Side-chain edits in a minibinder against a winged helix DNA-binding domain-containing protein

The target, a winged helix DNA-binding domain-containing protein, is represented by this sequence: MSLFAHASLEEVIHGRARLAILAFLSTVGKADFVTLRGEVRISDGNLSQHLKKLEDAGYIRLDKTMASGKPRTIANLTVEGRDAFYAYLDHLQSLLNAIPERGAEV

The starting design is a 90-residue minibinder: SEEDEGLSEEEKKRKKERKAFARVLKFVYTILLFRKYTKEGDMEKYKEELAKMDEVEKLFEEINEEIDKEGKELNDIELIVKALKRLESR

This is the structural model for those sequences.
């Protein structure tokens, strides 16, 4: 079943920006572009390209509407995106258990 | 100082990156707390922790600066793990 595909989240997450987008969307479910830009403090500023990469991976769905005659984009976290982000968190938790705190190694 | 006078352009960029990463850490931490308190059945405690997240974000910024000063090259996962462990030990 394609829903069990375990594509590497690290390949899709290009540095910190896409991780931040997925983490934020996991808290709210969906957000428009303006909200994402304000909440996801990306140093490179290329939010559109990051959203495109996440959409291509199936982790978000972009809905484009018209508001007051202007395009408005809403990013929705998909089930696949939430599952992928939670798989990332499980990997992180495994590393937390395996890596001792620096002060404990003396 | 609130001013960045005396910092090279590379140092200013690195400072901005630490602030951005602190926000990433805050979002990750928020979801870890959500999972914890959902499992424990104590969503009131989760809400109490949510109210502290501006302070937590600033603590992550300080932690990121400490880790940068140590000079080790860490990938993003290793950085997240180290930052989370240090927040927990404070």
């Amino acid at each position: 079943m394609s829903l069990f595909a375990h594509a590497s989240l690290e390949e899709v997450i290009h540095g910190r920006a896409r991780l931040a987008i997925l983490a934020f969307l996991s808290t709210v479910g969906k957000a428009d572009f303006v909200t994402l830009r304000g909440e996801v403090r990306i140093s490179d500023g290329n939010l559109s390209q990051h959203l495109k990469k996440l959409e291509d991976a199936g982790y978000i769905r972009l809905d484009k509407t018209m508001a007051s005659g202007k395009p408005r984009t809403i990013a929705n976290l998909t089930v696949e995106g939430r599952d992928a982000f939670y798989a990332y968190l499980d990997h992180l938790q495994s590393l937390l258990n395996a890596i001792p705190e620096r002060g404990a190694e003396v | 100082s609130e001013e960045d006078e005396g910092l090279s352009e590379e140092e200013k960029k690195r400072k901005k990156e630490r602030k951005a990463f602190a926000r990433v850490l805050k979002f990750v931490y928020t979801i870890l707390l959500f999972r914890k308190y959902t499992k424990e059945g104590d969503m009131e405690k989760y809400k109490e922790e949510l109210a502290k997240m501006d302070e937590v974000e600033k603590l992550f910024e300080e932690i990121n600066e400490e880790i940068d000063k140590e000079g080790k090259e860490l990938n993003d996962i290793e950085l997240i793990v180290k930052a989370l462990k240090r927040l927990e030990s404070r």

The site is largely helical, with a nonpolar surface formed by target residues L19, A20, A23, F24, F85, L89, L92, L95 and L96. The target's R16, E39, R41 and D90 add charged groups, and the binder meets the site with its first and third helices. All structures and binding effects described here are computed estimates, which experiments would have to confirm. Each trial is compared with the working design, the best variant up to that point.

With I77M in place, predicted binding rises. In the binder's third helix, I77 rests against target L95 alone, whereas methionine reaches target Y88, H91, L92 and L95. Its longer, flexible side chain probably fits this stretch of helix better than branched isoleucine does. I77M enters the working design.

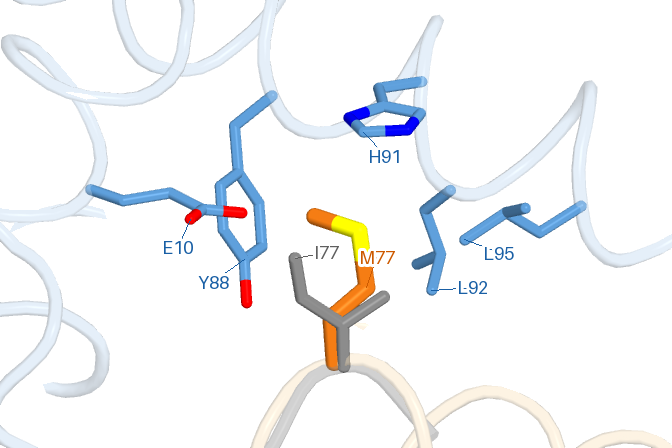
I77M is shown with the old side chain in gray, the new one in orange, and target residues including Y88, H91, L92 and L95 in blue. Throughout, dashed lines are the polar contacts of just the one model drawn; the text goes by what most predictions agree on, which may be fewer bonds.

Against the target, the L84P variant is predicted to perform far worse than the working design. Binder L84 lies against target L92 and L96, and the proline variant cannot be placed reliably on the target. Proline lacks the amide hydrogen that a helix uses, so it may distort the third helix. Leucine stays.

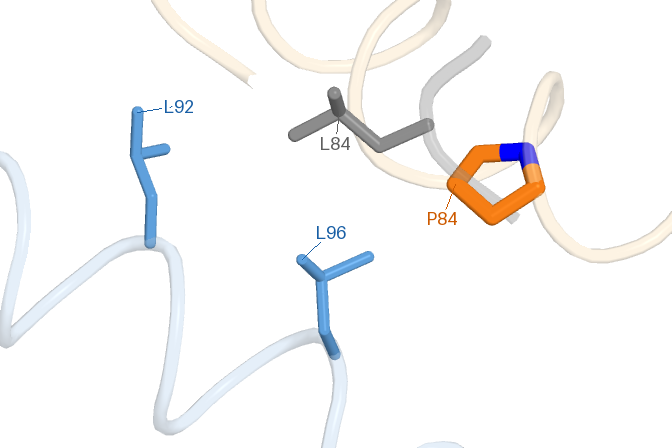
L84P is shown with target L92 and L96.

The binder is altered by K72Y and V81E, and its modeled grip loosens greatly. Binder K72, in a loop, only grazes the target's C-terminal tail, while V81 in the third helix meets target L92 and L95. The variant yields no dependable complex. A carboxylate among leucines is the likelier cause, although the edits are not separated. Neither is kept.

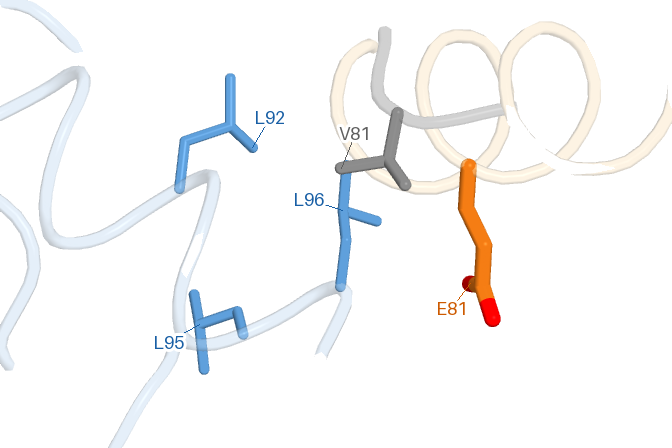
V81E is shown with target L92, L95 and L96.

The edit modeled in this trial is L84I, and it appears to enhance binding. The binder's leucine touches target L92 and L96, while isoleucine touches only L96, so the contacts do not explain the gain. A differently branched nonpolar side chain may simply sit more comfortably here. L84I joins I77M in the working design.

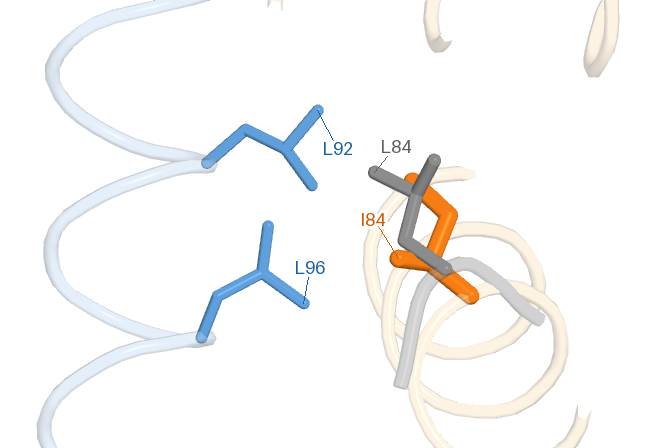
L84I is shown with target L92 and L96.

The variant with R23V and L32K shows a large predicted loss of affinity. Both edits lie in the binder's first helix. Valine stays against target R41 and removes the neighboring like charge, but cannot make arginine's hydrogen bond to the backbone of target E39. Lysine brings a charge to where binder L32 skims target L89, L92, Q93 and L96, and remains near only the last two. Either change could be costly, and both are dropped.

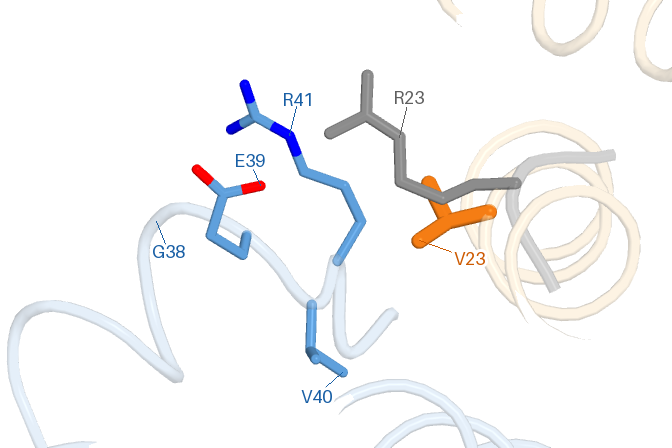
R23V is shown with target G38, E39, V40 and R41.

With R35K and E57W in place, computed binding falls sharply. Binder R35, in the first helix, leans on target L89 and forms a salt bridge with target D90, while E57 in the second helix has no stable contact. No trustworthy arrangement emerges for the variant. The shorter lysine may pair less well with D90, or tryptophan may disturb the binder itself. The working design is unchanged.

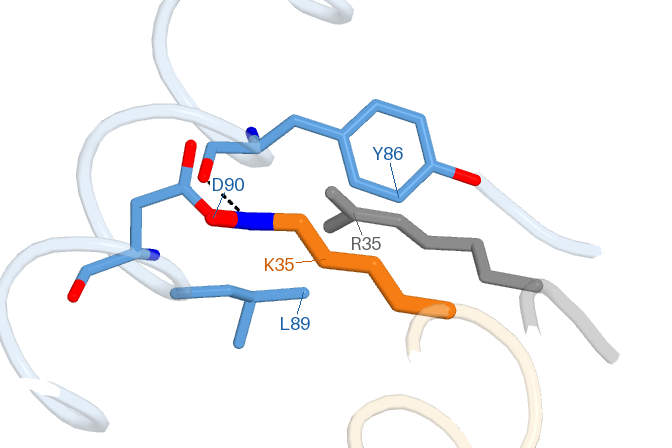
R35K is shown with target Y86, L89 and D90.

The variant carrying I31M and E57M is predicted to perform on par with the working design. At position 31 of the first helix, methionine keeps target A23, T27 and F85, adds S26 and Y86, and gives up L89. Binder position 57 stays out of the interface. Hydrogen bonds from binder R23 and K85 to the backbones of target E39 and I99 disappear, perhaps offsetting the new packing. Neither edit is adopted.

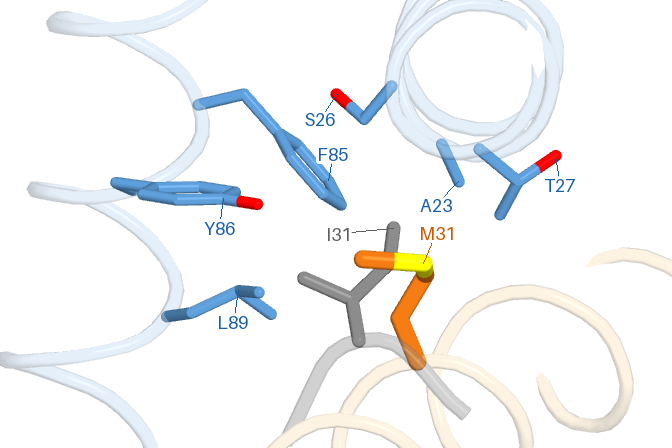
I31M is shown with target A23, S26, T27, F85, Y86 and L89.

The binder is altered by M77I, which loosens its predicted hold on the target. In this model the restored isoleucine touches target Y88, H91, L92 and L95, just as methionine does. The advantage of methionine therefore seems to lie in how it fits against these residues more than in which ones it reaches. M77 is retained.

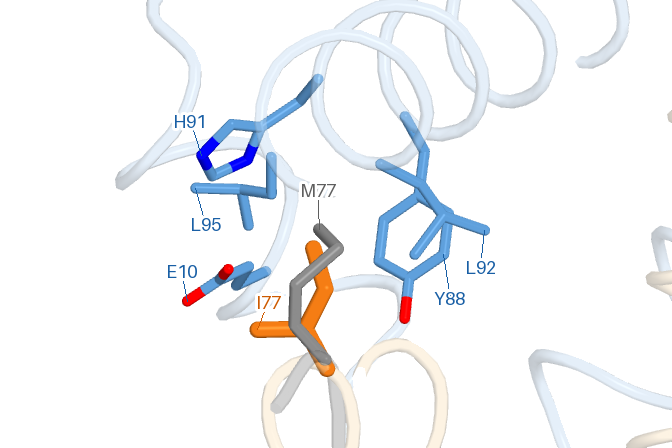
M77I is shown with target Y88, H91, L92 and L95.

This trial models R35M with D76E, and the pair appears to impair binding severely. Methionine loses the salt bridge to target D90 and only brushes target Y86, L89 and Q93. In the third helix, glutamate preserves the aspartate's salt bridge with target R16 and adds contact with target H14. The missing charge pair at D90 is the more plausible cause, though it is not isolated. Both edits are discarded.

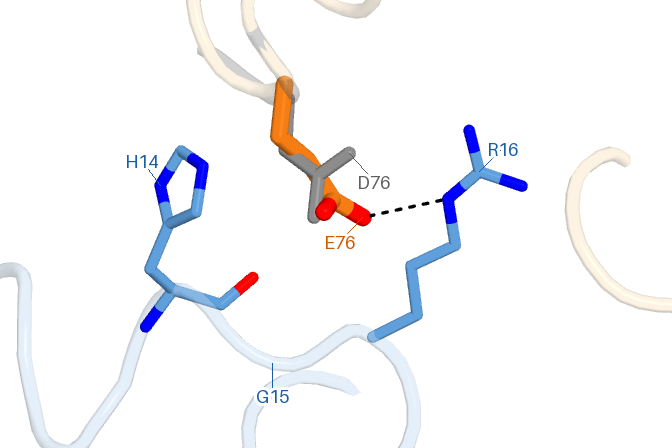
D76E is shown with target H14, G15 and R16.

The variant with R23Q and S89R has about the same predicted affinity as the working design. Glutamine keeps the hydrogen bond to the backbone of target E39, adds one to that of target R41, and removes the like charge beside R41. In the third helix, binder S89 has no lasting contact, and arginine comes only marginally within reach of target E101 and R102. A neutral hydrogen-bond donor thus seems acceptable at binder position 23, but neither edit is carried forward.

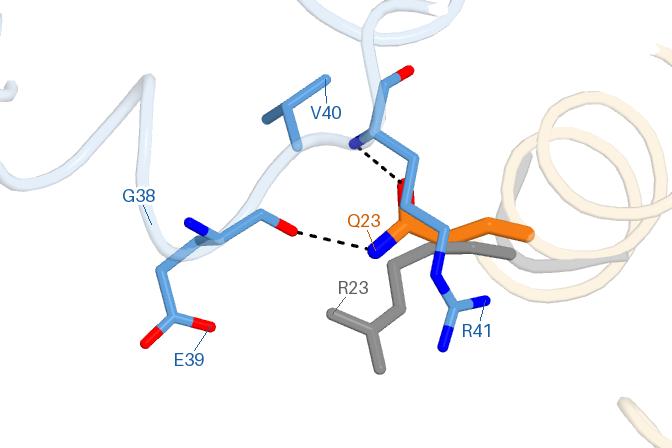
R23Q is shown with target G38, E39, V40 and R41.

With F21Y in place, predicted binding falls steeply. Both rings lie against target R16 from the binder's first helix, so the contacts offer no explanation. The only chemical difference is a hydroxyl, which may be crowded or left without a hydrogen-bond partner. F21 stays.

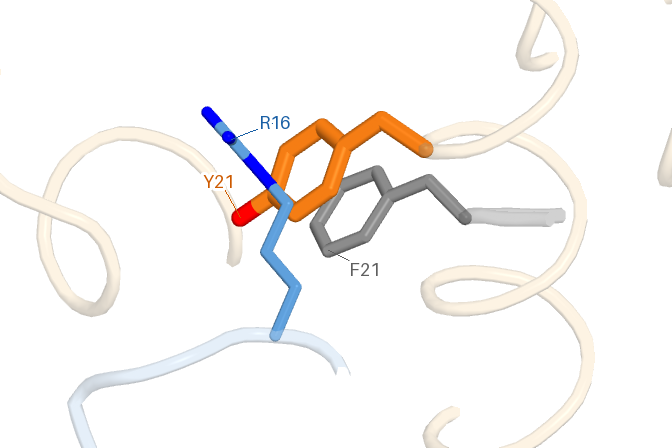
F21Y is shown with target R16.

Against the target, the variant with L79M and E88N is computed to perform worse than the working design. In the third helix, position 79 only grazes target R16 and position 88 has no regular partner, before or after. Elsewhere, binder R35 leaves target L89, and binder K85 loses its hydrogen bonds to the backbones of target L96 and I99. The effect may be indirect, through a shift in how the helices sit. Neither edit is kept.

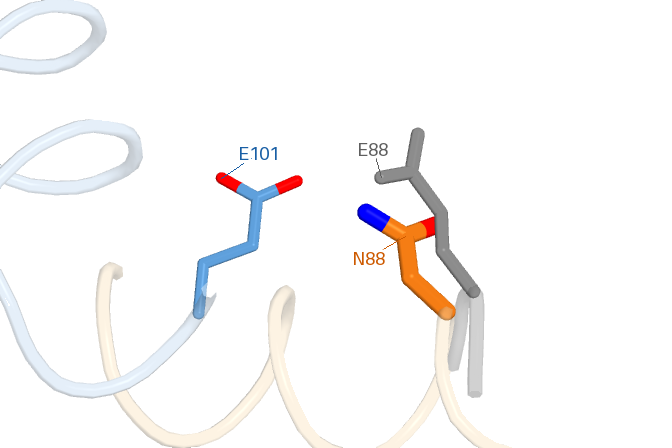
E88N is shown with target E101.

The binder is altered by V81A, and its modeled grip stays about as it was. Alanine touches target L95 and L96 as valine does, although binder K85 loses its hydrogen bond to the backbone of target I99. Set beside the variant containing V81E, this suggests that nonpolar character matters more here than size. The working design keeps valine.

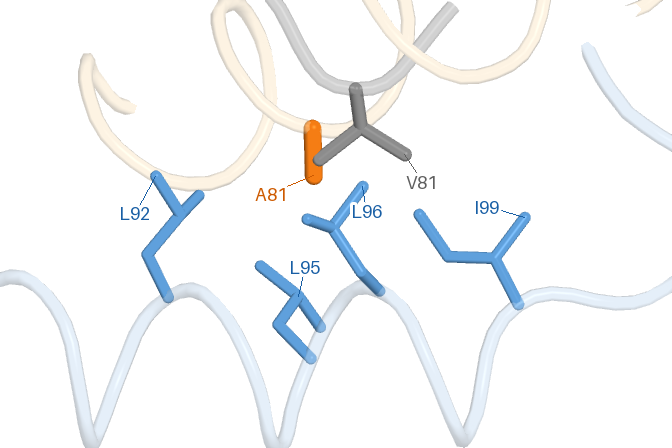
V81A is shown with target L92, L95, L96 and I99.

The edits modeled here are E17G and L32A, and they appear to impair binding greatly. Both original residues, in the first helix, make only glancing contacts, E17 with target S43 and L32 with target L89, L92, Q93 and L96. The variant has no reliable placement. Glycine may destabilize the helix, and alanine may leave a gap beside the target's leucines. Both edits are set aside.

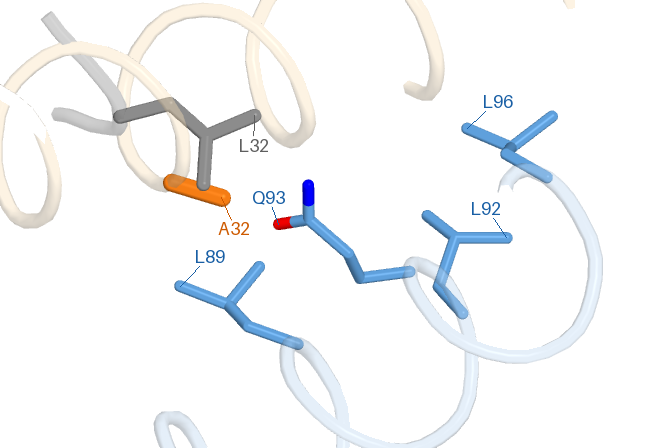
L32A is shown with target L89, L92, Q93 and L96.

The variant with R23L and I31L shows a predicted loss of affinity. Binder L23 meets target V40 and R41 but cannot replace the hydrogen bond to the backbone of target E39. Binder L31 exchanges target A23 for S26 while keeping T27, F85 and L89, and binder K85 loses its bond to the backbone of target L96. The loss cannot be assigned to one edit, and neither is retained.

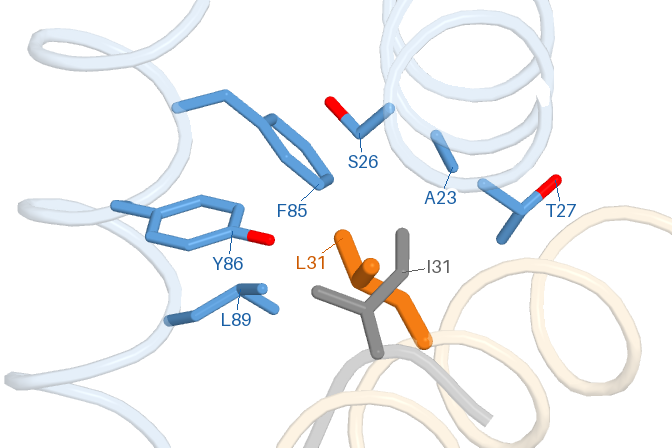
I31L is shown with target A23, S26, T27, F85, Y86 and L89.

With F27L and F34H in place, predicted binding rises. In the first helix, F27 lies against target F24 and E39, whereas leucine meets target A20, A23 and F24. The smaller aliphatic side chain may settle better over the two alanines, although binder V24 loses contact with target A20. Binder position 34 has no consistent contact in either form, but a contribution from histidine cannot be excluded. Both edits enter the working design.

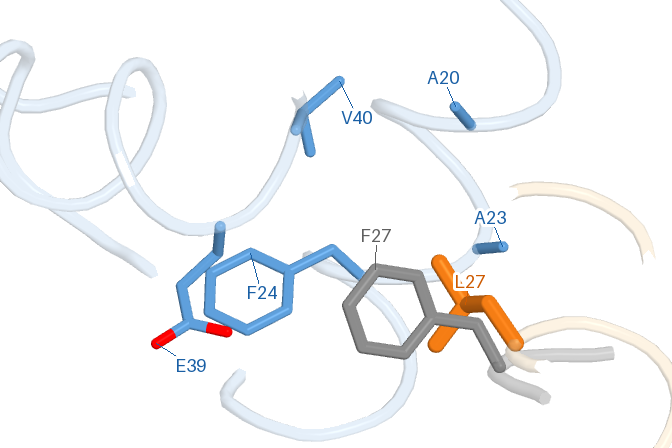
F27L is shown with target A20, A23, F24, E39 and V40.

The variant carrying I31L and L32F is expected to perform worse than the working design. Binder position 31 keeps target A23, T27 and F85, and phenylalanine presses on target Q93 and L96 where leucine only brushes them. Closer contact brings no benefit here, possibly because the ring is too bulky or because leucine fits position 31 poorly. Both edits are dropped.

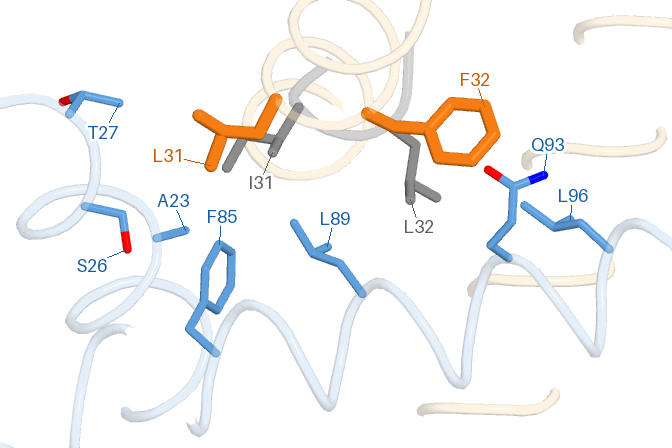
I31L and L32F are shown with target A23, S26, T27, F85, L89, Q93 and L96.

The binder is altered by I31A and N64L, and its predicted grip tightens. Alanine keeps target A23 and F85 but gives up T27. Around it, binder L32 now rests on target L92, binder H34 reaches target T27, and binder R35 donates a hydrogen bond to the backbone of target Y86. Binder L27 loses target A23, and binder K85 loses its bond to the backbone of target L96. The small alanine may let the first helix seat more closely, while position 64 in the second helix, off the interface before and after, could act through the binder's fold. Their shares are unresolved, and both edits are kept.

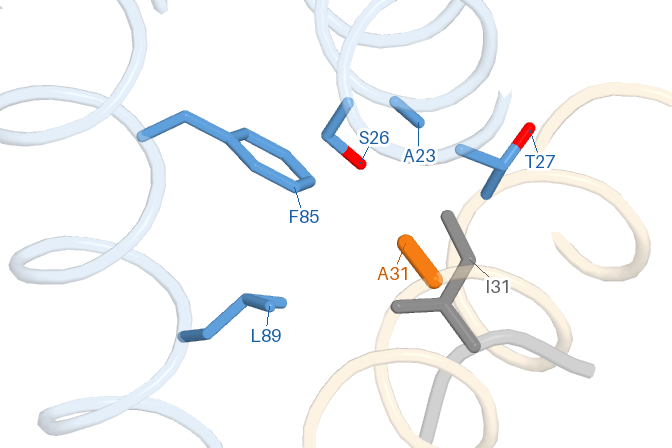
I31A is shown with target A23, S26, T27, F85 and L89.

The best design of the series carries F27L, I31A, F34H, N64L, I77M and L84I. Its interface is modeled with confidence, and it is predicted to bind far better than the starting design.

Its sequence is: SEEDEGLSEEEKKRKKERKAFARVLKLVYTALLHRKYTKEGDMEKYKEELAKMDEVEKLFEEILEEIDKEGKELNDMELIVKAIKRLESR

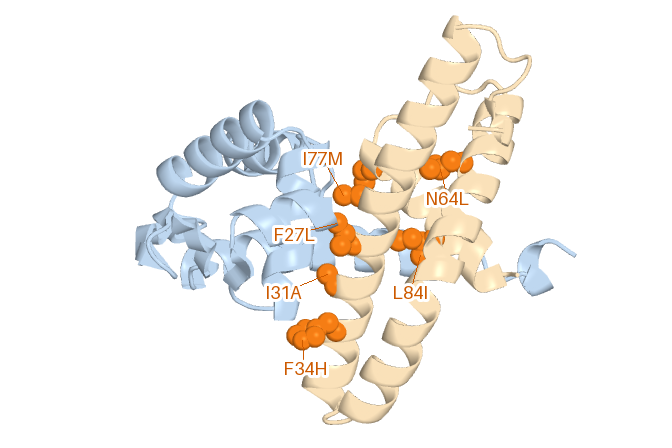
The whole final complex is shown with the target in pale blue, the binder in pale orange, and the side chains that differ from the start as orange spheres.

Against this target, the predictions favor a closely fitted nonpolar face on two helices, supported by polar contacts. In the binder's third helix, single edits support methionine over isoleucine at 77, against target Y88, H91, L92 and L95, and isoleucine over leucine at 84, against target L96. Binder position 81 accepts valine or alanine. In the first helix, phenylalanine is strongly preferred to tyrosine at 21, beside target R16. Paired edits point, less certainly, to leucine at 27 and 32 and alanine at 31, accompanied by H34 and L64.

Among the polar contacts, the favored designs keep binder R35 paired with target D90 and binder D76 with target R16, and offer the backbone of target E39 a donor at binder position 23, either arginine or glutamine. The predictions argue against proline at binder position 84 and, from paired edits only, against glycine at 17, charge at 32 or 81, a nonpolar residue at 23, leucine at 31 and replacement of R35. Side-chain shape appears to count for more than added bulk or additional contacts.